# Designing a minibinder against a DUF4198 domain-containing protein

The binder covers a largely hydrophobic surface of its target, a DUF4198 domain-containing protein from Verrucomicrobiota. Helices rich in phenylalanine, leucine and isoleucine supply much of this surface, beside a loop that presents a proline and a phenylalanine. The binder is a helical miniprotein of 64 residues.

Target sequence: MGAVRVIKAPNESKPKVLETRLWAGKINDFAHYSCMMRFLWWLIAVLTAVPSAQAQWNIFAENLPPAGSWATYAIGRTDLNPPEQPSEIKLSVAEAGNVNGQPYVWLTVEPVRWLGSSNKAPLHFLVPKDIDRERASKLLQTSAEIVFSDPVKGSWYMLPEDVASLSQTAGYSTESSLVAEKIPKEKVKLGGKTYSCYRLKMDSVTVIDPPFVNKQTITMQGTVWRDDSTPFGVVQVKWIEQTIKGDKANGKQEKIIYLLNHGFDKTPATPFERGERYTIFRLLFNR

Starting binder sequence: DDEEAAELVVEAMLAVSKAMKSGDPDDRREALRALRRLEDHDYDDDSRDRAEVFREPMYGALRS

The predicted pose of the binder on its target:
């Protein structure tokens, strides 16, 4: 005994390596220890939020509608008692011009929550206009730029090399598949509308293995209902999500996304600020 | 802008973490070498103090 116990914020996974090294009685050591813990926590939180968002958003990006198109979705859990109220998100597409002579668009998801964001902040992906399922399955890597546009807390952006650097540091990888089921189209009724859907089986495994903390594995297994008459093609997604940290599996969560509404805005330009470039250097040193 | 210092911090973090997990003397030597590169780096501005925040606890971890 005699070690001073570092008390972390609730719900955080404790970095077992750092916890076993707890130092008694040294203020300067604790200050440096806290900065390393803060960096690791921010790294994990950013990478779990962004990579998990990639697994959710890639199915929306595989066949983009024309600029000006939008859709709203409900997101919730189906395994809670009492049931939670689902949250609402909006996806939209805006003109972006060319990147290296190829046409690109802005795919926006709002709101998205990342660590330190306001609750209403949009996330913007600069993607090829002709993106397909394969490139959409790697949405973070395919994006020429990702903008975290927070008008309250400040905006920042990542380039492909920034995504690669953060992924390498965190030991991030993902494998996913989306396979059409060989069954007839089925009718799905939502909000007084009927959609003629084909189904795809969705499977995803994301690994996050940063230094000093336990490896985390996130699995998603579920079904996507698509109707190509909708802007993004996605009508409904149901999946089971499980997180494994070290040797311990958390309970499975049952999640749903379903289409609420969609439309077209003839004046689709949405100005937003890019802010400053977010690099591993800034994460380490400019806090 | 001292991006090399940031790369050295990350390199040290990965090496130290590996050494602590394995307990292998070769990994420990690699981790100490990474920490030496971080210590000996020609820092600009106040980046040395910021890098030291990471270096000091990592060095302590290898000695425990």
């Amino acid at each position: 005994m005699g070690a001073v116990r570092v008390i972390k914020a609730p719900n955080e996974s404790k970095p077992k390596v750092l916890e076993t090294r707890l130092w008694a009685g040294k203020i300067n050591d604790f200050a440096h220890y806290s900065c390393m813990m803060r960096f690791l926590w921010w790294l994990i939180a950013v990478l779990t939020a962004v990579p998990s968002a990639q697994a959710q958003w890639n199915i929306f990006a595989e066949n983009l509608p024309p600029a000006g198109s939008w859709a709203t979705y409900a997101i919730g859990r189906t395994d809670l008692n009492p049931p939670e109220q689902p949250s609402e998100i909006k996806l939209s597409v805006a003109e972006a011009g060319n990147v290296n002579g190829q046409p690109y668009v802005w795919l926006t998801v709002e709101p998205v929550r990342w660590l330190g964001s306001s609750n209403k902040a949009p996330l913007h992906f600069l993607v090829p206009k002709d993106i397909d399922r394969e490139r959409a399955s790697k949405l973070l890597q395919t994006s020429a730029e990702i903008v975290f546009s927070d008008p309250v807390k400040g905006s920042w952006y990542m380039l492909p090399e920034d995504v690669a650097s953060l992924s390498q540091t965190a030991g991030y990888s993902t494998e996913s598949s989306l396979v059409a089921e060989k069954i007839p189209k089925e009718k799905v009724k939502l909000g007084g509308k009927t959609y003629s859907c084909y189904r795809l089986k969705m499977d995803s495994v994301t690994v996050i293995d940063p230094p000093f903390v336990n490896k985390q594995t996130i699995t998603m297994q579920g079904t996507v209902w698509r109707d190509d008459s909708t802007p993004f093609g996605v009508v409904q997604v149901k999946w089971i999500e499980q997180t494994i940290k070290g040797d311990k599996a958390n309970g499975k969560q049952e999640k749903i996304i379903y289409l609420l509404n969609h439309g077209f805005d003839k004046t689709p330009a949405t100005p937003f600020e890019r802010g400053e470039r977010y690099t591993i250097f800034r994460l380490l040193f400019n806090r | 802008d001292d991006e090399e210092a940031a790369e050295l911090v990350v390199e040290a973090m990965l090496a130290v973490s590996k050494a602590m997990k394995s307990g292998d003397p070769d990994d420990r030597r690699e981790a100490l070498r990474a920490l030496r590169r971080l210590e000996d780096h020609d820092y600009d501005d106040d980046s040395r103090d910021r890098a030291e925040v990471f270096r000091e606890p990592m060095y302590g971890a290898l000695r425990s």

The starting binder meets the target mainly through helices 1 and 3. Its M13 lies against target F39, L40, P211 and F212, and its F54 against target M36, F39, L284 and F285. Every structure and change in binding here is a computed prediction, not a measurement.

1. What happens to binding with A61Y, in helix 3 of the binder? Predicted binding is roughly unchanged. Binder A61 has no consistent partner, whereas the larger tyrosine reaches target F212. Elsewhere, binder F54 picks up target C35, and binder E56 loses its hydrogen bond to target H32. These changes may offset one another, or each may matter little. The starting design stays.

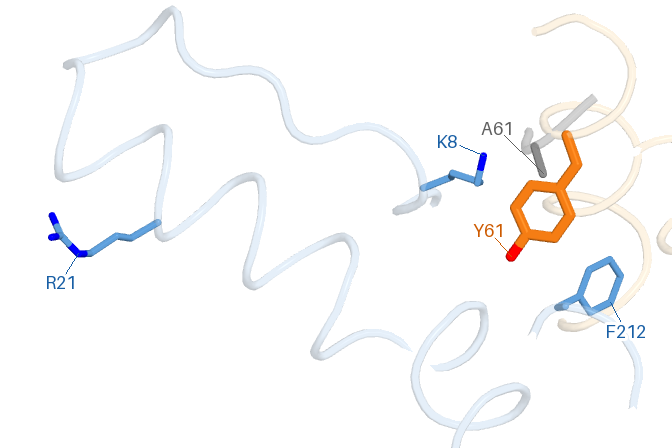
Binder edit A61Y, with the old side chain in gray, the new one in orange, and target K8, R21 and F212 in blue. These views use one predicted model apiece and draw its polar contacts as dashes; the discussion ignores those that don't recur across predictions.

2. P57A, in helix 3, would impair recognition of the target: true? True, predicted recognition is severely impaired. Binder P57 rests against target H32 and M36, and with alanine there the binder cannot be placed reliably. Proline both offers a nonpolar ring and tends to bend a helix, so the edit may cost shape as well as packing. P57 is kept.

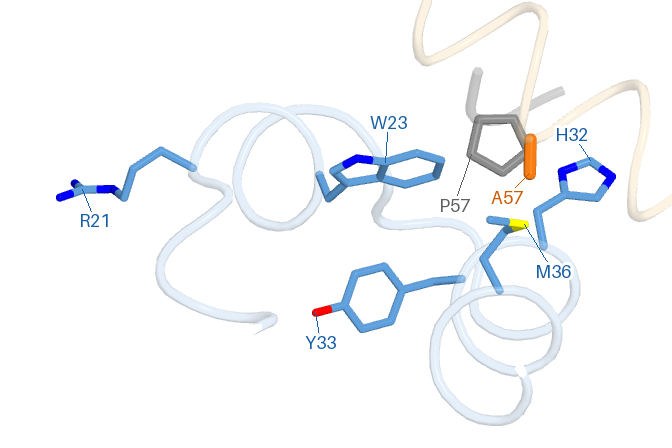
Binder edit P57A, shown with target W23, H32, Y33 and M36.

3. Does E11R, in helix 1, gain or lose affinity relative to the best design so far? Neither, according to the prediction. Binder position 11 makes no lasting contact with the target as either glutamate or arginine, which probably explains why a full charge reversal is tolerated. The edit is not carried forward.

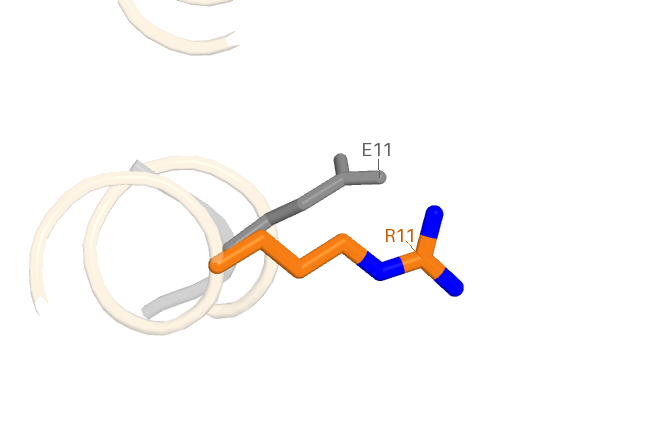
Binder edit E11R, with no target residue near enough to be drawn.

4. What happens if helix 1 takes A5I, M13I and S17I together? Predicted binding gets much weaker. Before the edits, binder A5 touches target F285, binder M13 reaches target F39, L40, P211 and F212, and binder S17 hydrogen-bonds to the backbone of target F212. The candidate has no dependable bound structure. Isoleucine could crowd position 5, lacks methionine's flexible reach and has no hydroxyl to replace serine's, but these possible costs cannot be separated. All three edits are dropped.

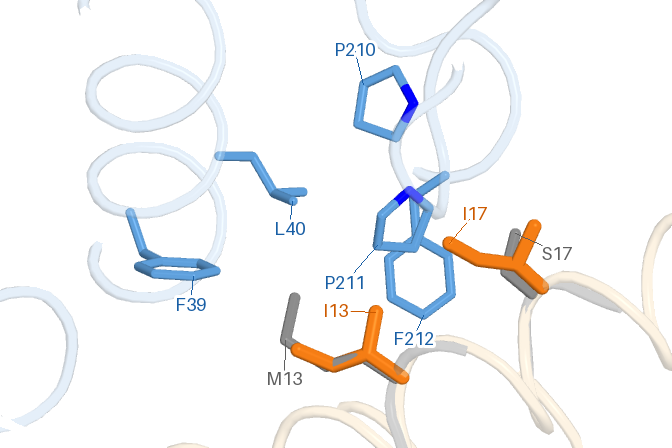
Binder edits M13I and S17I, laid onto the earlier design's pose beside target F39, L40, P211 and F212.

5. Is it true that K21W, in helix 1, would impair recognition? Yes, and the predicted loss is large. Binder K21 forms a salt bridge with target D209, while the tryptophan candidate's position on the target is uncertain. A bulky neutral ring cannot pair with aspartate as lysine does, and it may also fit poorly here. Lysine stays.

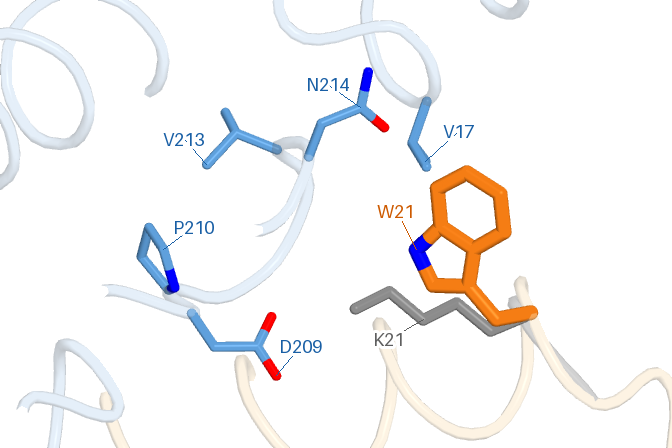
Binder edit K21W, overlaid on the earlier design's pose near target D209, P210, V213 and N214.

6. Does a candidate with M13V and V16Y in helix 1 and V53S in helix 3 gain or lose affinity? It loses a great deal of predicted affinity. Binder V13 keeps target P211 but gives up F39, L40 and F212. Binder Y16 meets target F212 as valine did, and S53 only grazes target H32, C35 and M36, where valine sat against the first two. The binder shifts: its D44 and S47 reach target R287, but its L14 leaves target P211 and its S17 loses the hydrogen bond to target F212. Shortening M13 is a plausible cause, though it is not tested alone. None of the edits is kept.

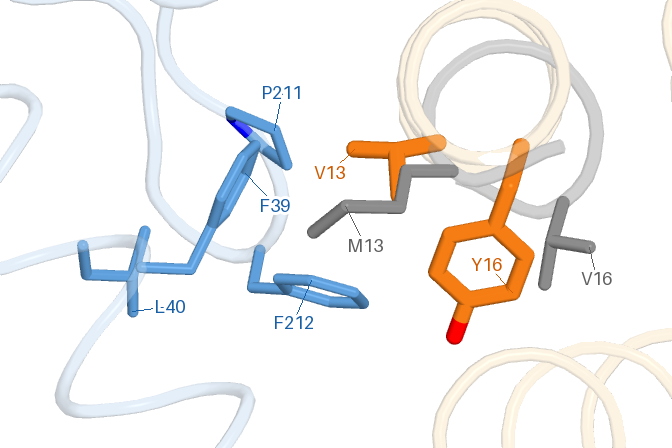
Binder edits M13V and V16Y, shown with target F39, L40, P211 and F212.

7. How does binding respond to E56H, in helix 3? It is predicted to weaken. Binder E56 hydrogen-bonds to target H32 but lies near the like charge of target D29. Histidine removes that repulsion and hydrogen-bonds to D29 instead. However, the binder moves, and its F54 loses target F285, so the local gain may come at the expense of hydrophobic packing. E56 remains.

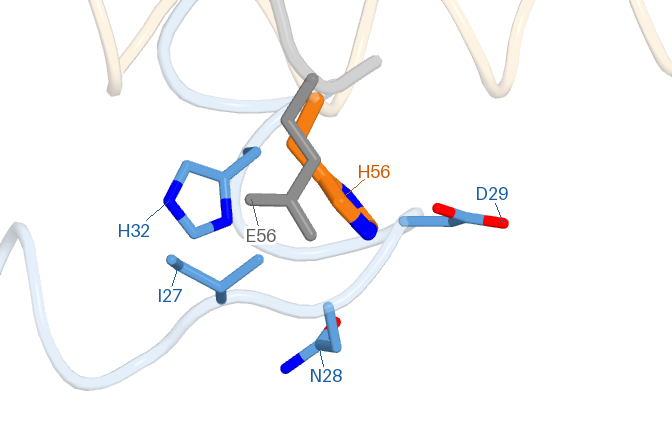
Binder edit E56H, shown with target I27, N28, D29 and H32.

8. A6L, in helix 1, would impair recognition: true or false? True, modelled recognition falls sharply. Binder A6 sits against target F281, and the leucine candidate finds no convincing placement. The likely reason is space: where a helix lies close to an aromatic ring, a methyl group can fit while a larger hydrophobic group forces the surfaces apart. Alanine stays.

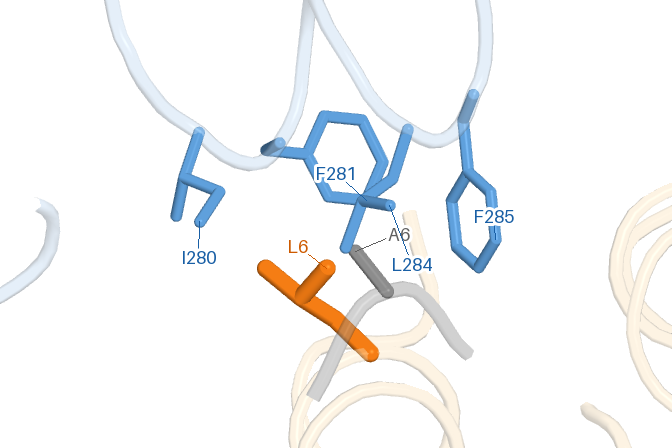
Binder edit A6L, shown with target I280, F281, L284 and F285.

9. Do D46E, R50T and F54Y, all in helix 3, raise or lower affinity? They raise predicted affinity. Binder D46 has no regular partner, but the longer glutamate forms a salt bridge with target R287, as binder D44 now does too. Binder T50 retains the arginine's contact with target F285. Binder Y54 keeps target M36 and L284, trades F39 and F285 for C35, and hydrogen-bonds to the backbone of L284. Binder D2 and A6 also gain target F281 and I280 respectively, while binder E56 loses its bond to target H32. The new polar links plausibly help, though no single edit can take the credit. With all three, this becomes the best design so far.

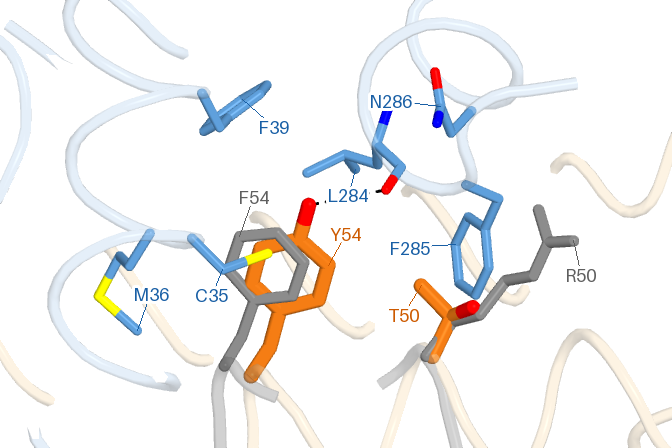
Binder edits F54Y and R50T, shown with target C35, M36, F39, L284 and F285.

10. What does V10A, in helix 1, do to binding? Predicted binding becomes far weaker. Binder V10 nestles against target T169 and I280, which alanine only brushes. The binder settles differently, with its A6 reaching target F285 and its L14 target T169, but it loses the D44 salt bridge, D2's contact with target F281 and M58's with target F212. Valine's bulk seems to help seat the whole binder, and it is retained.

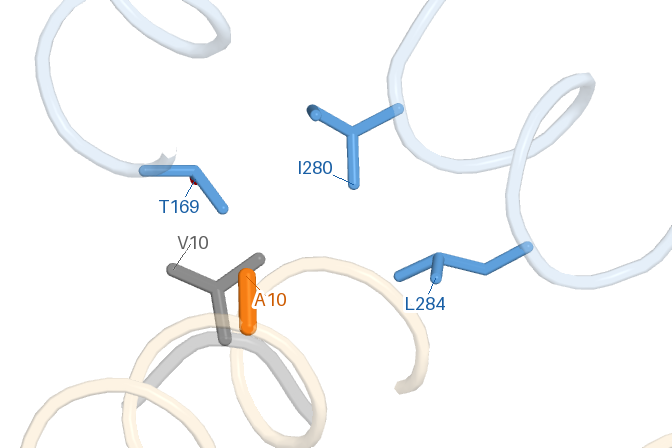
Binder edit V10A, shown with target T169, I280 and L284.

11. Is it true that M58L, in helix 3, would impair recognition? Yes, recognition is expected to suffer. Binder M58 touches target F212, and leucine keeps that contact while adding target M36. The contacts do not explain the loss, although a branched side chain might fit less comfortably than flexible methionine. The edit is discarded.

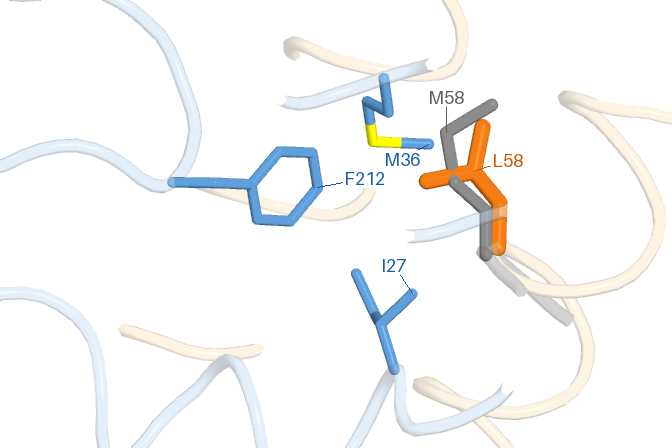
Binder edit M58L, shown with target I27, M36 and F212.

12. With S17V in helix 1 and Y54W and A61W in helix 3, is affinity gained or lost against the best design so far? Computed affinity drops. Binder V17 still touches target P211 and F212 but lacks serine's hydrogen bond. Binder W54 keeps the tyrosine's contacts, including the backbone bond, and adds target F39. Binder W61 meets target M36 and F212, whereas alanine met target K26. The binder shifts, and its V10, M13 and L14 lose target I280, M36 and P211 respectively. The large rings may displace helix 1, or the missing serine bond may matter more. The edits are left behind.

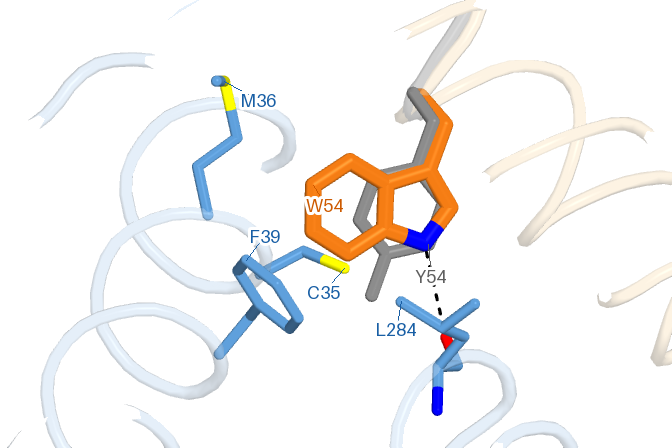
Binder edit Y54W, with the old binder laid onto the new pose beside target C35, M36, F39 and L284.

13. What happens with D44H, in the loop before helix 3, plus E46Q and E56D within that helix? Predicted binding weakens greatly, and no trustworthy bound arrangement emerges. Binder D44 and E46 both form salt bridges with target R287, while binder E56 by now has no stable contact. Glutamine and histidine remove both negative charges facing that arginine, which is the likeliest explanation, though E56D may contribute. The best design so far stands.

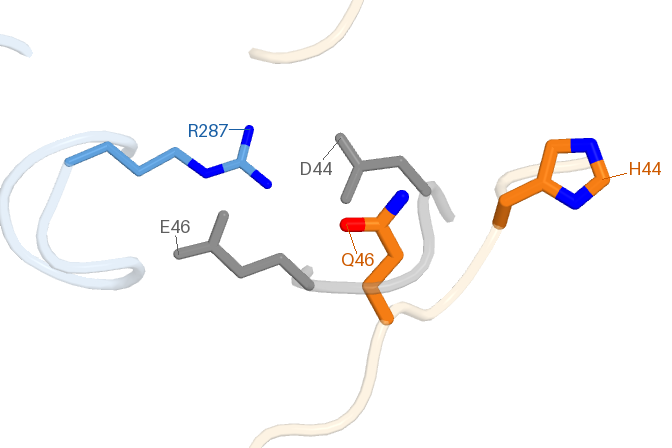
Binder edits E46Q and D44H, laid onto the earlier design's pose beside target R287.

14. D1F at the N-terminus, with T50M and Y54I in helix 3, would impair recognition: true? True, by a wide predicted margin. Beforehand, binder D1 touches target F281, binder T50 touches target F285, and binder Y54 lies against target C35, M36 and L284. The candidate's placement is too uncertain to show new contacts. Isoleucine has neither tyrosine's reach nor its hydroxyl, which could explain the loss, but the other edits may share the blame. None is adopted.

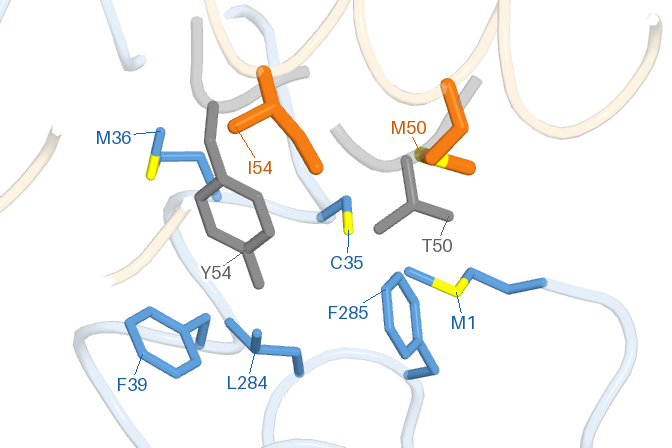
Binder edits Y54I and T50M, shown with target C35, M36, F39, L284 and F285.

15. Does D1S, at the N-terminus, gain or lose affinity? The prediction shows neither gain nor loss. Serine gives up the aspartate's contact with target F281, and binder A5 picks up that ring instead. A chain end is often mobile, so this contact may be easy to spare. D1 stays.

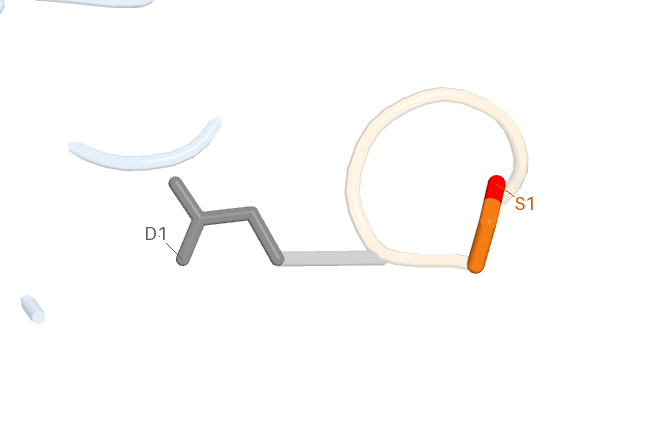
Binder edit D1S, with the old binder laid onto the new pose and no target residue close enough to draw.

16. What happens to binding with V53E, in helix 3? It is predicted to improve. Binder V53 touches target H32 and C35, while glutamate keeps only C35. Over in helix 1, binder M20 gains target A24 and binder K21 gains target W23. Glutamate forms no salt bridge, so its own contacts do not explain the gain, which may come from that added packing. The edit is kept.

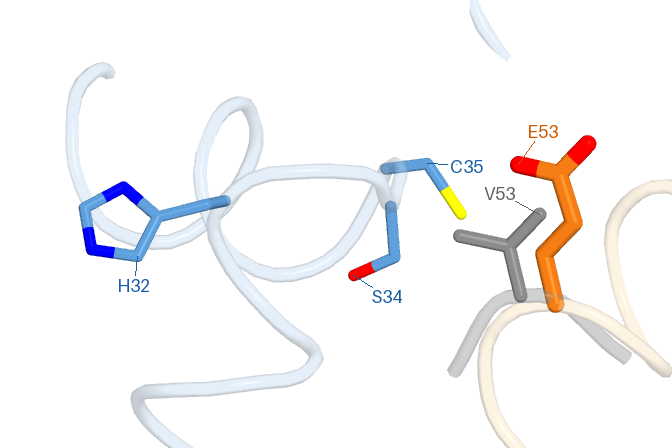
Binder edit V53E, shown with target H32, S34 and C35.

The best design overall is candidate 16, which carries D46E, R50T, V53E and F54Y. It is predicted to bind far better than the start, and its interface is modelled with confidence.

Final binder sequence: DDEEAAELVVEAMLAVSKAMKSGDPDDRREALRALRRLEDHDYDDESRDTAEEYREPMYGALRS

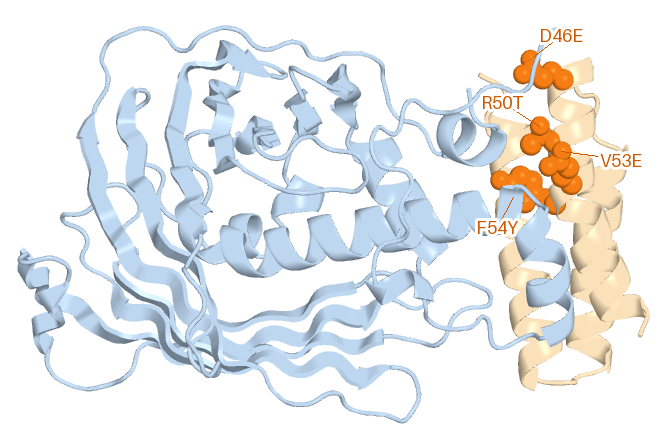
The whole final complex, with the target pale blue, the binder pale orange and the side chains that differ from the start as orange spheres.

Against this target, the predictions favor closely fitted nonpolar side chains along binder helix 1: a small A6 against target I280 and F281, and a fuller V10 against target T169 and I280. They also appear to favor a long, flexible M13 among target F39, L40, P211 and F212, and an S17 that bonds to the backbone of target F212, although these two are only changed alongside other edits. At binder position 21, lysine is preferred to tryptophan.

In and before binder helix 3, the predictions favor proline at 57, methionine at 58 beside target M36 and F212, and glutamate at 53 beside target C35. On the evidence of combined edits, they also favor acidic residues at 44 and 46 facing target R287, threonine at 50 against target F285, and tyrosine at 54 bonding to the backbone of target L284. Binder positions 1, 11 and 61 tolerate the single edits tried without benefiting from them.

The predictions argue against enlarging binder A6, shrinking V10 or P57, putting histidine at 56 or leucine at 58, and removing the charges that face target R287. An added contact is not enough to improve predicted binding, especially when the binder shifts and gives up packing elsewhere.